Engineer: The site centres on a leucine exposed on a helix, with lysines and arginines around it. It belongs to a HEPN domain-containing protein from Actinomycetes, possibly a single domain of it, and the binder is a nanobody.

The target sequence is MVDVRVGQLRRSRDRLSARGEETAELGDLATAGLLLFYAAECGLKAEILVRVCRSRDTTGLPEDLRTHNLRSLAKALGLPAGVAEATERCRRIMQGSLGEAGQRNGWVGPSELHEAWRYGADLDPDDEKRAVLALRALIKASRA

The starting nanobody is EVQLVESGGGLVQAGGSLRLSCVASGISISELFLAWYRQPPGNERDWVATIYKSTIAYADSVKGRFTVSRDNAKNTLYLQMNSLEPEDTATYYCWDIERKIWGQGTLVTVSS

Folding the sequences together gives this model.
Amino acid sequence: MVDVRVGQLRRSRDRLSARGEETAELGDLATAGLLLFYAAECGLKAEILVRVCRSRDTTGLPEDLRTHNLRSLAKALGLPAGVAEATERCRRIMQGSLGEAGQRNGWVGPSELHEAWRYGADLDPDDEKRAVLALRALIKASRA
Amino acid sequence: EVQLVESGGGLVQAGGSLRLSCVASGISISELFLAWYRQPPGNERDWVATIYKSTIAYADSVKGRFTVSRDNAKNTLYLQMNSLEPEDTATYYCWDIERKIWGQGTLVTVSS
Repeated sequence: MVDVRVGQLRRSRDRLSARGEETAELGDLATAGLLLFYAAECGLKAEILVRVCRSRDTTGLPEDLRTHNLRSLAKALGLPAGVAEATERCRRIMQGSLGEAGQRNGWVGPSELHEAWRYGADLDPDDEKRAVLALRALIKASRA
Repeated sequence: EVQLVESGGGLVQAGGSLRLSCVASGISISELFLAWYRQPPGNERDWVATIYKSTIAYADSVKGRFTVSRDNAKNTLYLQMNSLEPEDTATYYCWDIERKIWGQGTLVTVSS
């Protein structure tokens, strides 16, 4: 993990969130989701550092919180349980060995959502919308 | 000032239905990022549902039984609870995610 100051994380959260929302309005939900995922991560880590760790930079972040697991970060910040749950409820839609078989694989794991979007995995559209809703919730809850 | 007030809680038999209300004041409910939470006796608050604009997400434990809706004219968020079970017994809260404001809660008791 590259170490940065809290102010850099907060600026990154805001920049990524703004670009993510613009991209969502253009109809590119996968790119929007990727940007919003990282915005949420940055925002949660920034507020953990300030409110929990009392640190000015990521060198103060505990090892178990150097993660992409948004549930763990939300819990560490003291957010109500389940606020991140929809980010763990995206089903993959695979083009299986039978071609048009539809949904084959289980859930995208807690730390895997950003990888799914980055690598272009097909996600259930309704699950994806709900995951994006949860990402927006995390971003807003991470603002002062 | 922004305030949220829940109502509609009460005693209901298992299998019954209730509709909870969360009335917003000080801001239009259409601008709010809202969630329903519940706190069972002696436990932490559990997420129930989130709504923002036209998108709604539900916890797995309530999918198909609970429905969120809103009435912008009445500035009110609703939680329609059907097929209630004893484990649904809790104090229900609405929460403004951005402003970090909770309502006072409304108690729902589901008896056998």

How do they meet?

Analyst: Numbering each chain sequentially, with no antibody scheme, that leucine is the target's Leu133. The binder's CDR loops face its helix, from Lys129 to Ala141, while framework residues cover target Pro80 to Arg89. The structures are computed, and every statement about binding is a prediction from a modelled interface score, with nothing measured. Each mutant is compared with the template, the best design so far.

Engineer: Take T55S+E98V. Binder Thr55 in CDR2 rests on target Lys129 and Leu133, and Glu98 in CDR3 lies against target Lys140.

Analyst: Predicted binding is sharply reduced, and the model finds no reliable placement. Losing a methyl group beside the leucine could matter, as could losing an acid beside the lysine.

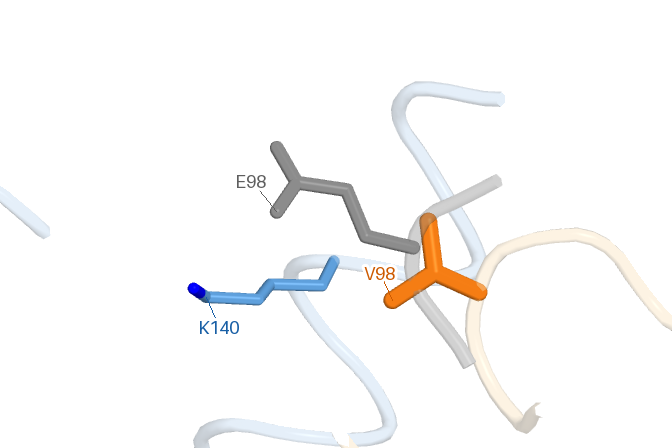
E98V beside target Lys140, with the old side chain in gray, the new one in orange and the target in blue. In every panel, a dashed line is a polar contact in that particular model; only those that persist from model to model count as bonds in the text.

Engineer: What about T55V alone, at that same contact with Lys129 and Leu133?

Analyst: It is far less likely to bind, by the model, and its pose is uncertain. Valine keeps threonine's shape but drops the hydroxyl. The contacts don't explain why that costs so much in this template.

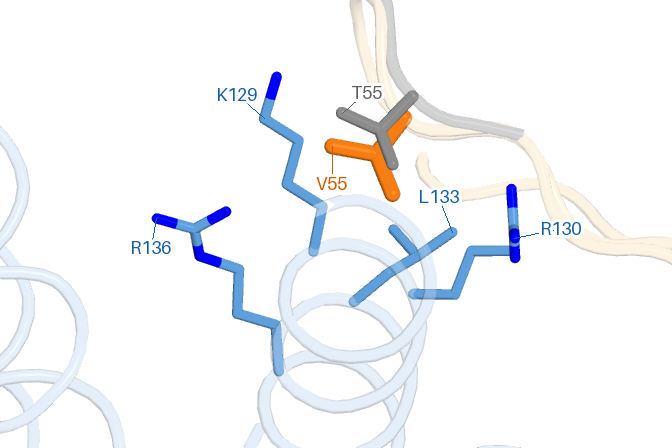
T55V on the template's pose, with target Lys129, Arg130, Leu133 and Arg136.

Engineer: In E31N+I56T, the binder's Glu31 in CDR1 has no lasting contact, and Ile56 in CDR2 only grazes target Arg130 and Leu133.

Analyst: The pair is computed to be strongly unfavorable, with no dependable complex. Such light contacts offer no explanation, though an effect on loop shape is possible.

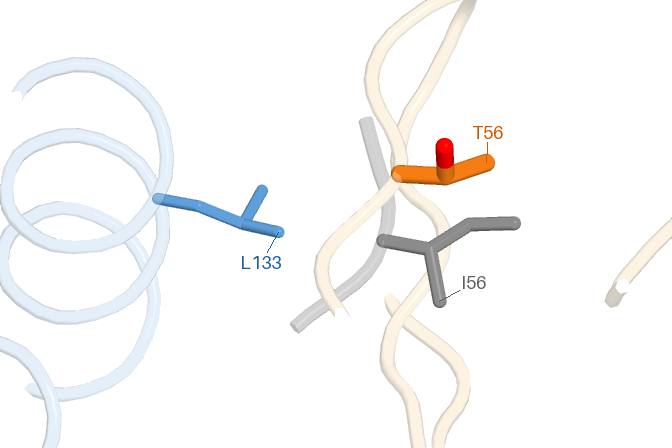
I56T near target Leu133.

Engineer: And A59V+E98D? Binder Ala59 brushes target Glu85, and Glu98 meets Lys140.

Analyst: This mutant is much inferior by the score and has no settled pose. Valine may crowd its surroundings, or the shorter acid may fall short of the lysine.

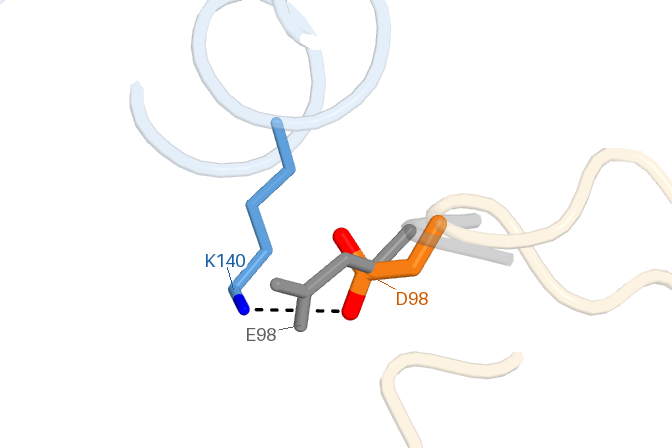
E98D beside target Lys140.

Engineer: F33N+I56L changes CDR1's Phe33, which lies across target Leu133, Arg136, Ala137 and Lys140, along with the lightly touching Ile56.

Analyst: I expect a much weaker binder, as the model cannot place it with confidence. A small amide is probably a poor cover for the leucine, the alanine and the carbon stems of the basic residues, although I56L may contribute.

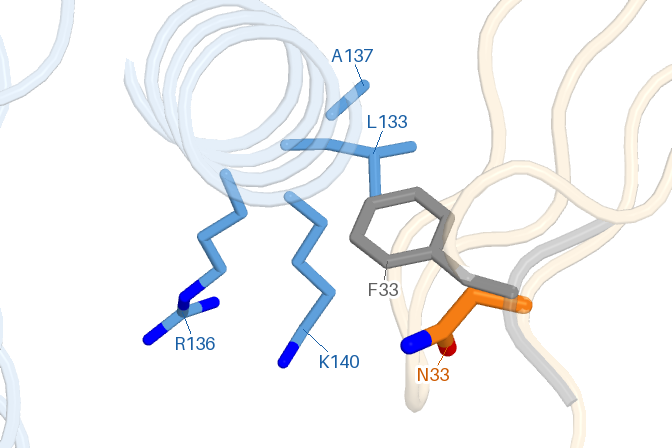
F33N on the template's pose, with target Leu133, Arg136, Ala137 and Lys140.

Engineer: How does F33R fare by itself on that patch?

Analyst: The model makes it far less likely to bind and gives no trustworthy pose. Arginine would bring positive charge between the target's Arg136 and Lys140 while giving up a nonpolar surface.

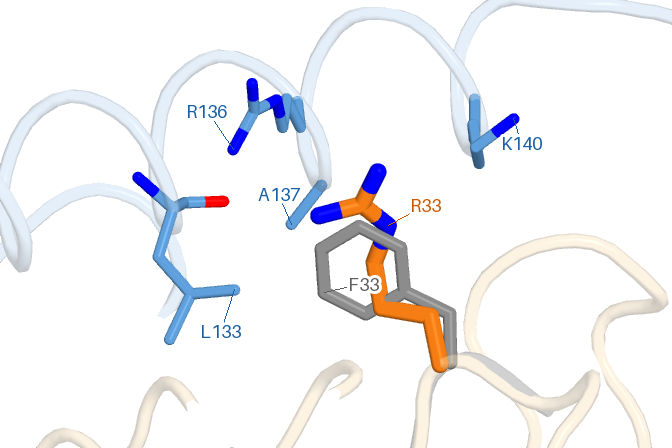
F33R on the template's pose, facing target Leu133, Arg136, Ala137 and Lys140.

Engineer: I97Y alters a CDR3 isoleucine that sits on target Ala137 and Ala141.

Analyst: By the score it is greatly inferior, and the binding arrangement is left in doubt. Alanines let a partner come close to the helix, so a tyrosine ring may be too bulky there.

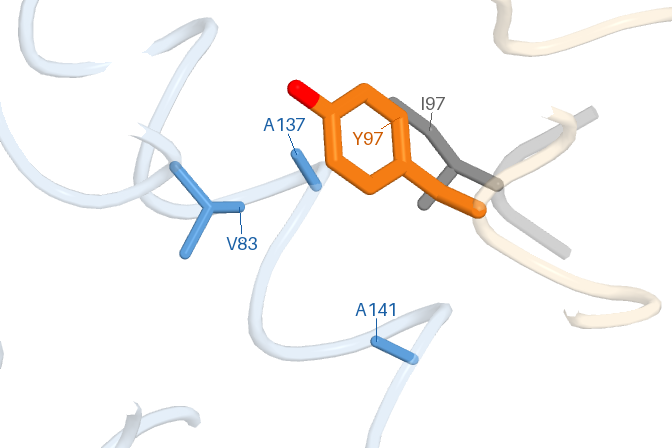
I97Y near target Val83, Ala137 and Ala141.

Engineer: In T50S+W95F, binder Thr50 touches target Leu133, and Trp95 in CDR3 leans on target Pro80.

Analyst: Predicted binding falls steeply, and no convincing pose emerges. Both edits keep the chemical class but shrink the side chain, so either could leave a gap over a nonpolar target residue.

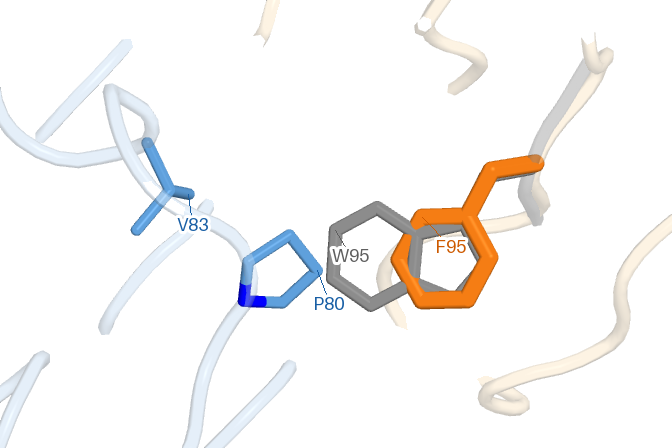
W95F on the template's pose, with target Pro80 and Val83.

Engineer: What of Y52A+A57L in CDR2? Tyr52 contacts the target's Leu133, and Ala57 its Arg130.

Analyst: Together they are computed to be highly unfavorable, without a clear placement. Leucine may not fit where alanine approaches the helix, but I can't separate that from the change at 52.

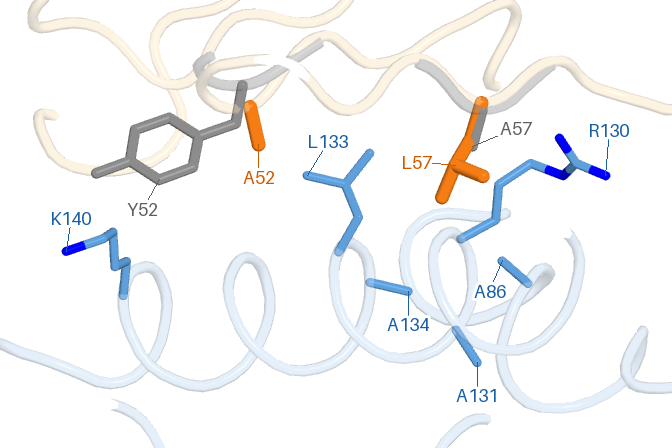
Y52A+A57L on the template's pose, with target Ala86, Arg130, Ala131, Leu133, Ala134 and Lys140.

Engineer: F33E+E98Y replaces the ring spanning Leu133 to Lys140 and the acid next to Lys140.

Analyst: A far weaker binder is expected, again with an unresolved pose. Glutamate complements the nearby charges, but at 33 it might be buried against nonpolar atoms. The loss of Glu98 could also be responsible.

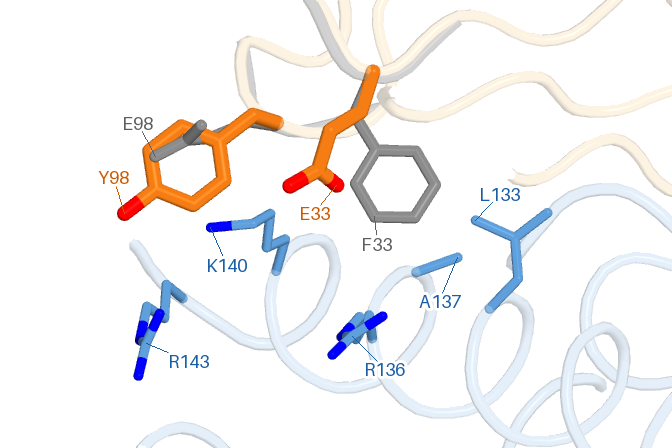
F33E+E98Y on the template's pose, with target Leu133, Arg136, Ala137, Lys140 and Arg143.

Engineer: Y52D swaps the tyrosine on Leu133 for a short acid.

Analyst: Predicted binding is improved, and this becomes the template. Asp52 still contacts Leu133, so the ring is dispensable. Its negative charge probably suits this basic helix, although no salt bridge appears in this mutant.

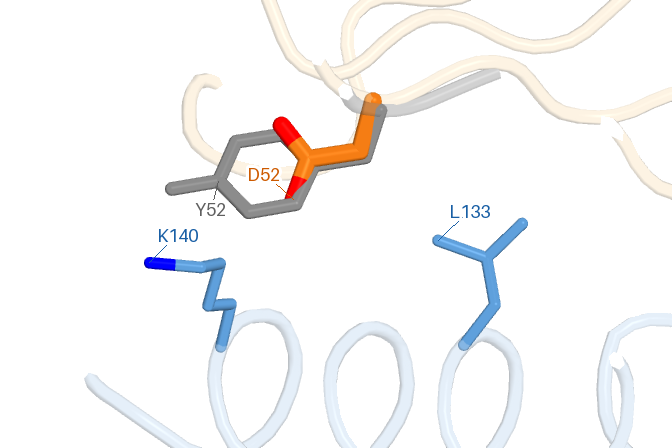
Y52D with target Leu133 and Lys140.

Engineer: From there, D52N+T55G changes binder residues that both now rest on Leu133.

Analyst: That is much less likely to bind, by the model, which loses any firm pose. Asparagine removes the charge, while glycine removes a side chain and may loosen CDR2. Either could account for it.

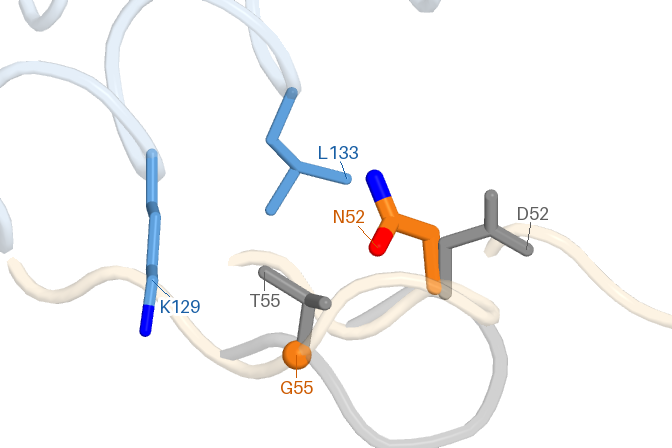
D52N+T55G on the template's pose, with target Lys129 and Leu133.

Engineer: And I97D+E98L? In this template, binder Ile97 sits on Ala137, and Glu98 only skims Lys140.

Analyst: The mutant is far inferior by the score and cannot be positioned reliably. It would put a charge against alanine and a hydrocarbon beside lysine, plausibly a mismatch in both places.

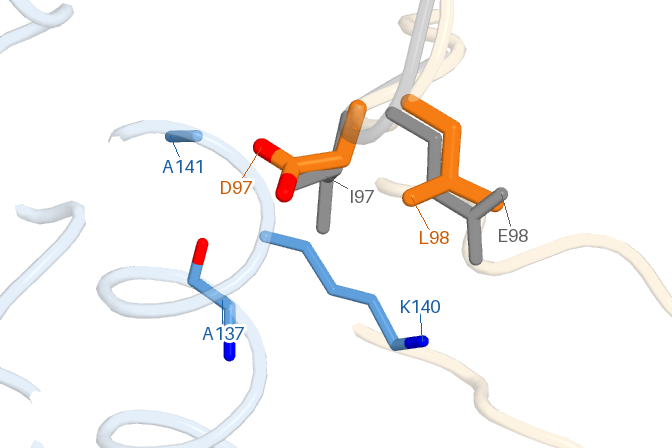
I97D+E98L on the template's pose, with target Ala137, Lys140 and Ala141.

Engineer: E98D alone keeps the charge at that faint contact with Lys140.

Analyst: It is computed to be very unfavorable, with no secure pose. Charge alone is evidently not enough. Glutamate's extra reach or its effect on CDR3 shape may matter, since so faint a contact hardly explains the drop.

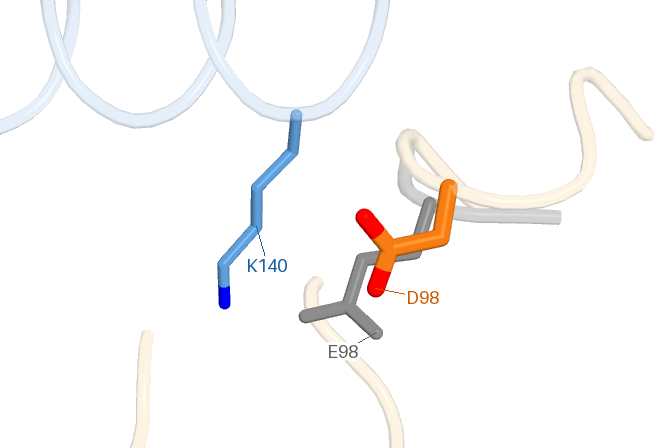
E98D near target Lys140.

Engineer: Consider F33I+T55V. Phe33 still spans Leu133, Arg136, Ala137 and Lys140, and Thr55 touches Leu133.

Analyst: This is expected to be a much stronger binder, and both edits enter the template. Ile33 keeps Arg136, Ala137 and Lys140 but leaves Leu133, while Val55 covers Lys129, Arg130 and Leu133. Binder Trp95 gains target Val83, and binder Lys63 moves away from the like-charged Arg130, though binder Asp60 comes near target Glu85.

The branched hydrocarbons may fit the helix better as a pair. T55V alone fared badly in the starting design, so any benefit from it seems to depend on Ile33, Asp52 or both.

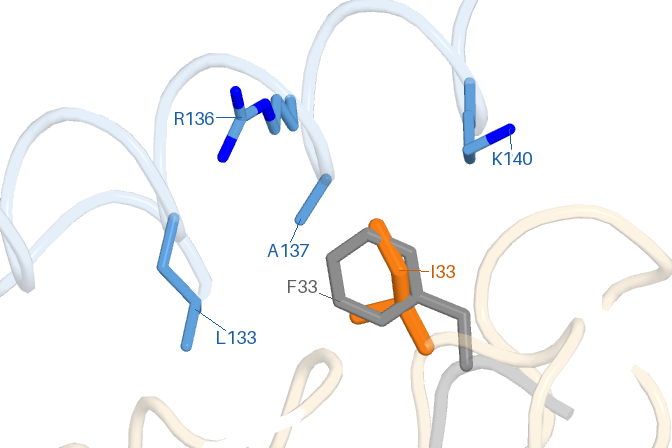
F33I with target Leu133, Arg136, Ala137 and Lys140.

Engineer: In L32D+K100N, CDR1's Leu32 has no steady contact. CDR3's Lys100 lies on target Ala141 and hydrogen-bonds to its backbone, close to target Arg51.

Analyst: The model rates it more likely to bind, so it takes over as the template. Asp32 makes no steady contact either, and Asn100 just grazes target Ala144. Binder Asp52 now forms a salt bridge with Arg136, while Ile33 loses Lys140 and Trp95 loses Val83. Relief of the repulsion with Arg51 and a more negative binder may outweigh the lost contacts, but neither edit can take the credit alone.

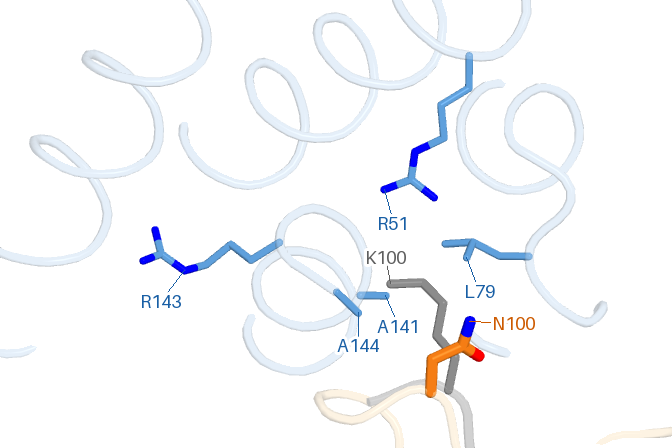
K100N with target Arg51, Leu79, Ala141, Arg143 and Ala144.

Engineer: What happens with V55T+I56L? Val55 covers Lys129, Arg130 and Leu133, and Ile56 brushes Arg130 and Leu133.

Analyst: Predicted binding is heavily reduced, and the pose becomes uncertain. A hydroxyl may now disrupt the nonpolar packing at 55. However, every mutant that changes Ile56 has fared badly, so that edit is equally suspect.

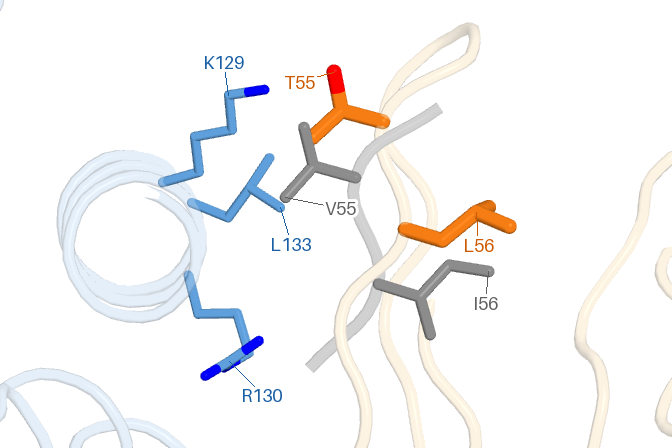
V55T+I56L with target Lys129, Arg130 and Leu133.

Engineer: For I33L+I51T, Ile33 sits on Arg136 and Ala137, and the binder's Ile51 in CDR2 barely reaches Leu133.

Analyst: Predicted binding is essentially unchanged, and the template stays. Leu33 contacts Arg136 and Lys140, and Thr51 remains marginal at Leu133. Position 33 seems to accept either aliphatic shape, at least alongside Thr51.

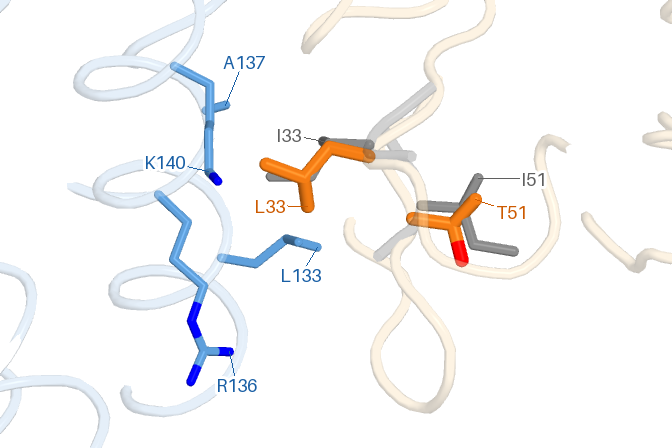
I33L+I51T with target Leu133, Arg136, Ala137 and Lys140.

Engineer: Which design comes out best overall?

Analyst: The one carrying L32D+F33I+Y52D+T55V+K100N. It is far superior to the start by the score, and its interface is predicted with confidence.

Its sequence is EVQLVESGGGLVQAGGSLRLSCVASGISISEDILAWYRQPPGNERDWVATIDKSVIAYADSVKGRFTVSRDNAKNTLYLQMNSLEPEDTATYYCWDIERNIWGQGTLVTVSS

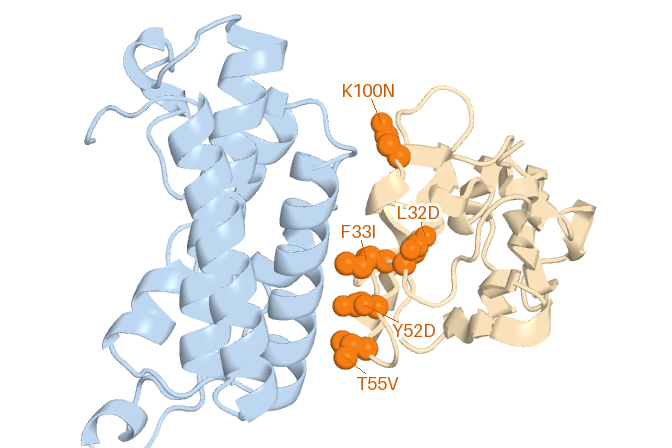
The final complex, with the target in pale blue, the binder in pale orange and the side chains that differ from the start as orange spheres.

Engineer: What does this target want from a binder?

Analyst: The predictions favor compact, mostly nonpolar packing along the Leu133 helix, with acids beside its basic residues. On the binder, that means isoleucine or leucine at 33, Thr50 on Leu133, a small Ala57 against Arg130, and Ile97 over Ala137 and Ala141. Val55 is favored in the company of Ile33 and Asp52. Asp52 pairs with Arg136, and a full-length Glu98 meets Lys140. Asp32 and a neutral Asn100 are favored as a pair.

The other half of the interface persists from the start. Binder Tyr37, Trp95 and Trp102 gather on target Pro80, with Tyr37 hydrogen-bonding to the backbone of Ala81 and Val83. Binder Trp47 covers Gly82 and Glu85, and Asp60 forms a salt bridge with Arg89. Of these, only Trp95 is edited in any mutant, so their importance is inferred from the structure.

The model argues against arginine at 33, a tyrosine ring at 97 and a shorter acid at 98. With less certainty, because the edits come in pairs, it also disfavors other polar residues at 33, smaller side chains at 50 or 95, and changes to Ile56. Even a lightly touching residue can matter here, and an edit that is unfavorable in one template can be part of a better design in another.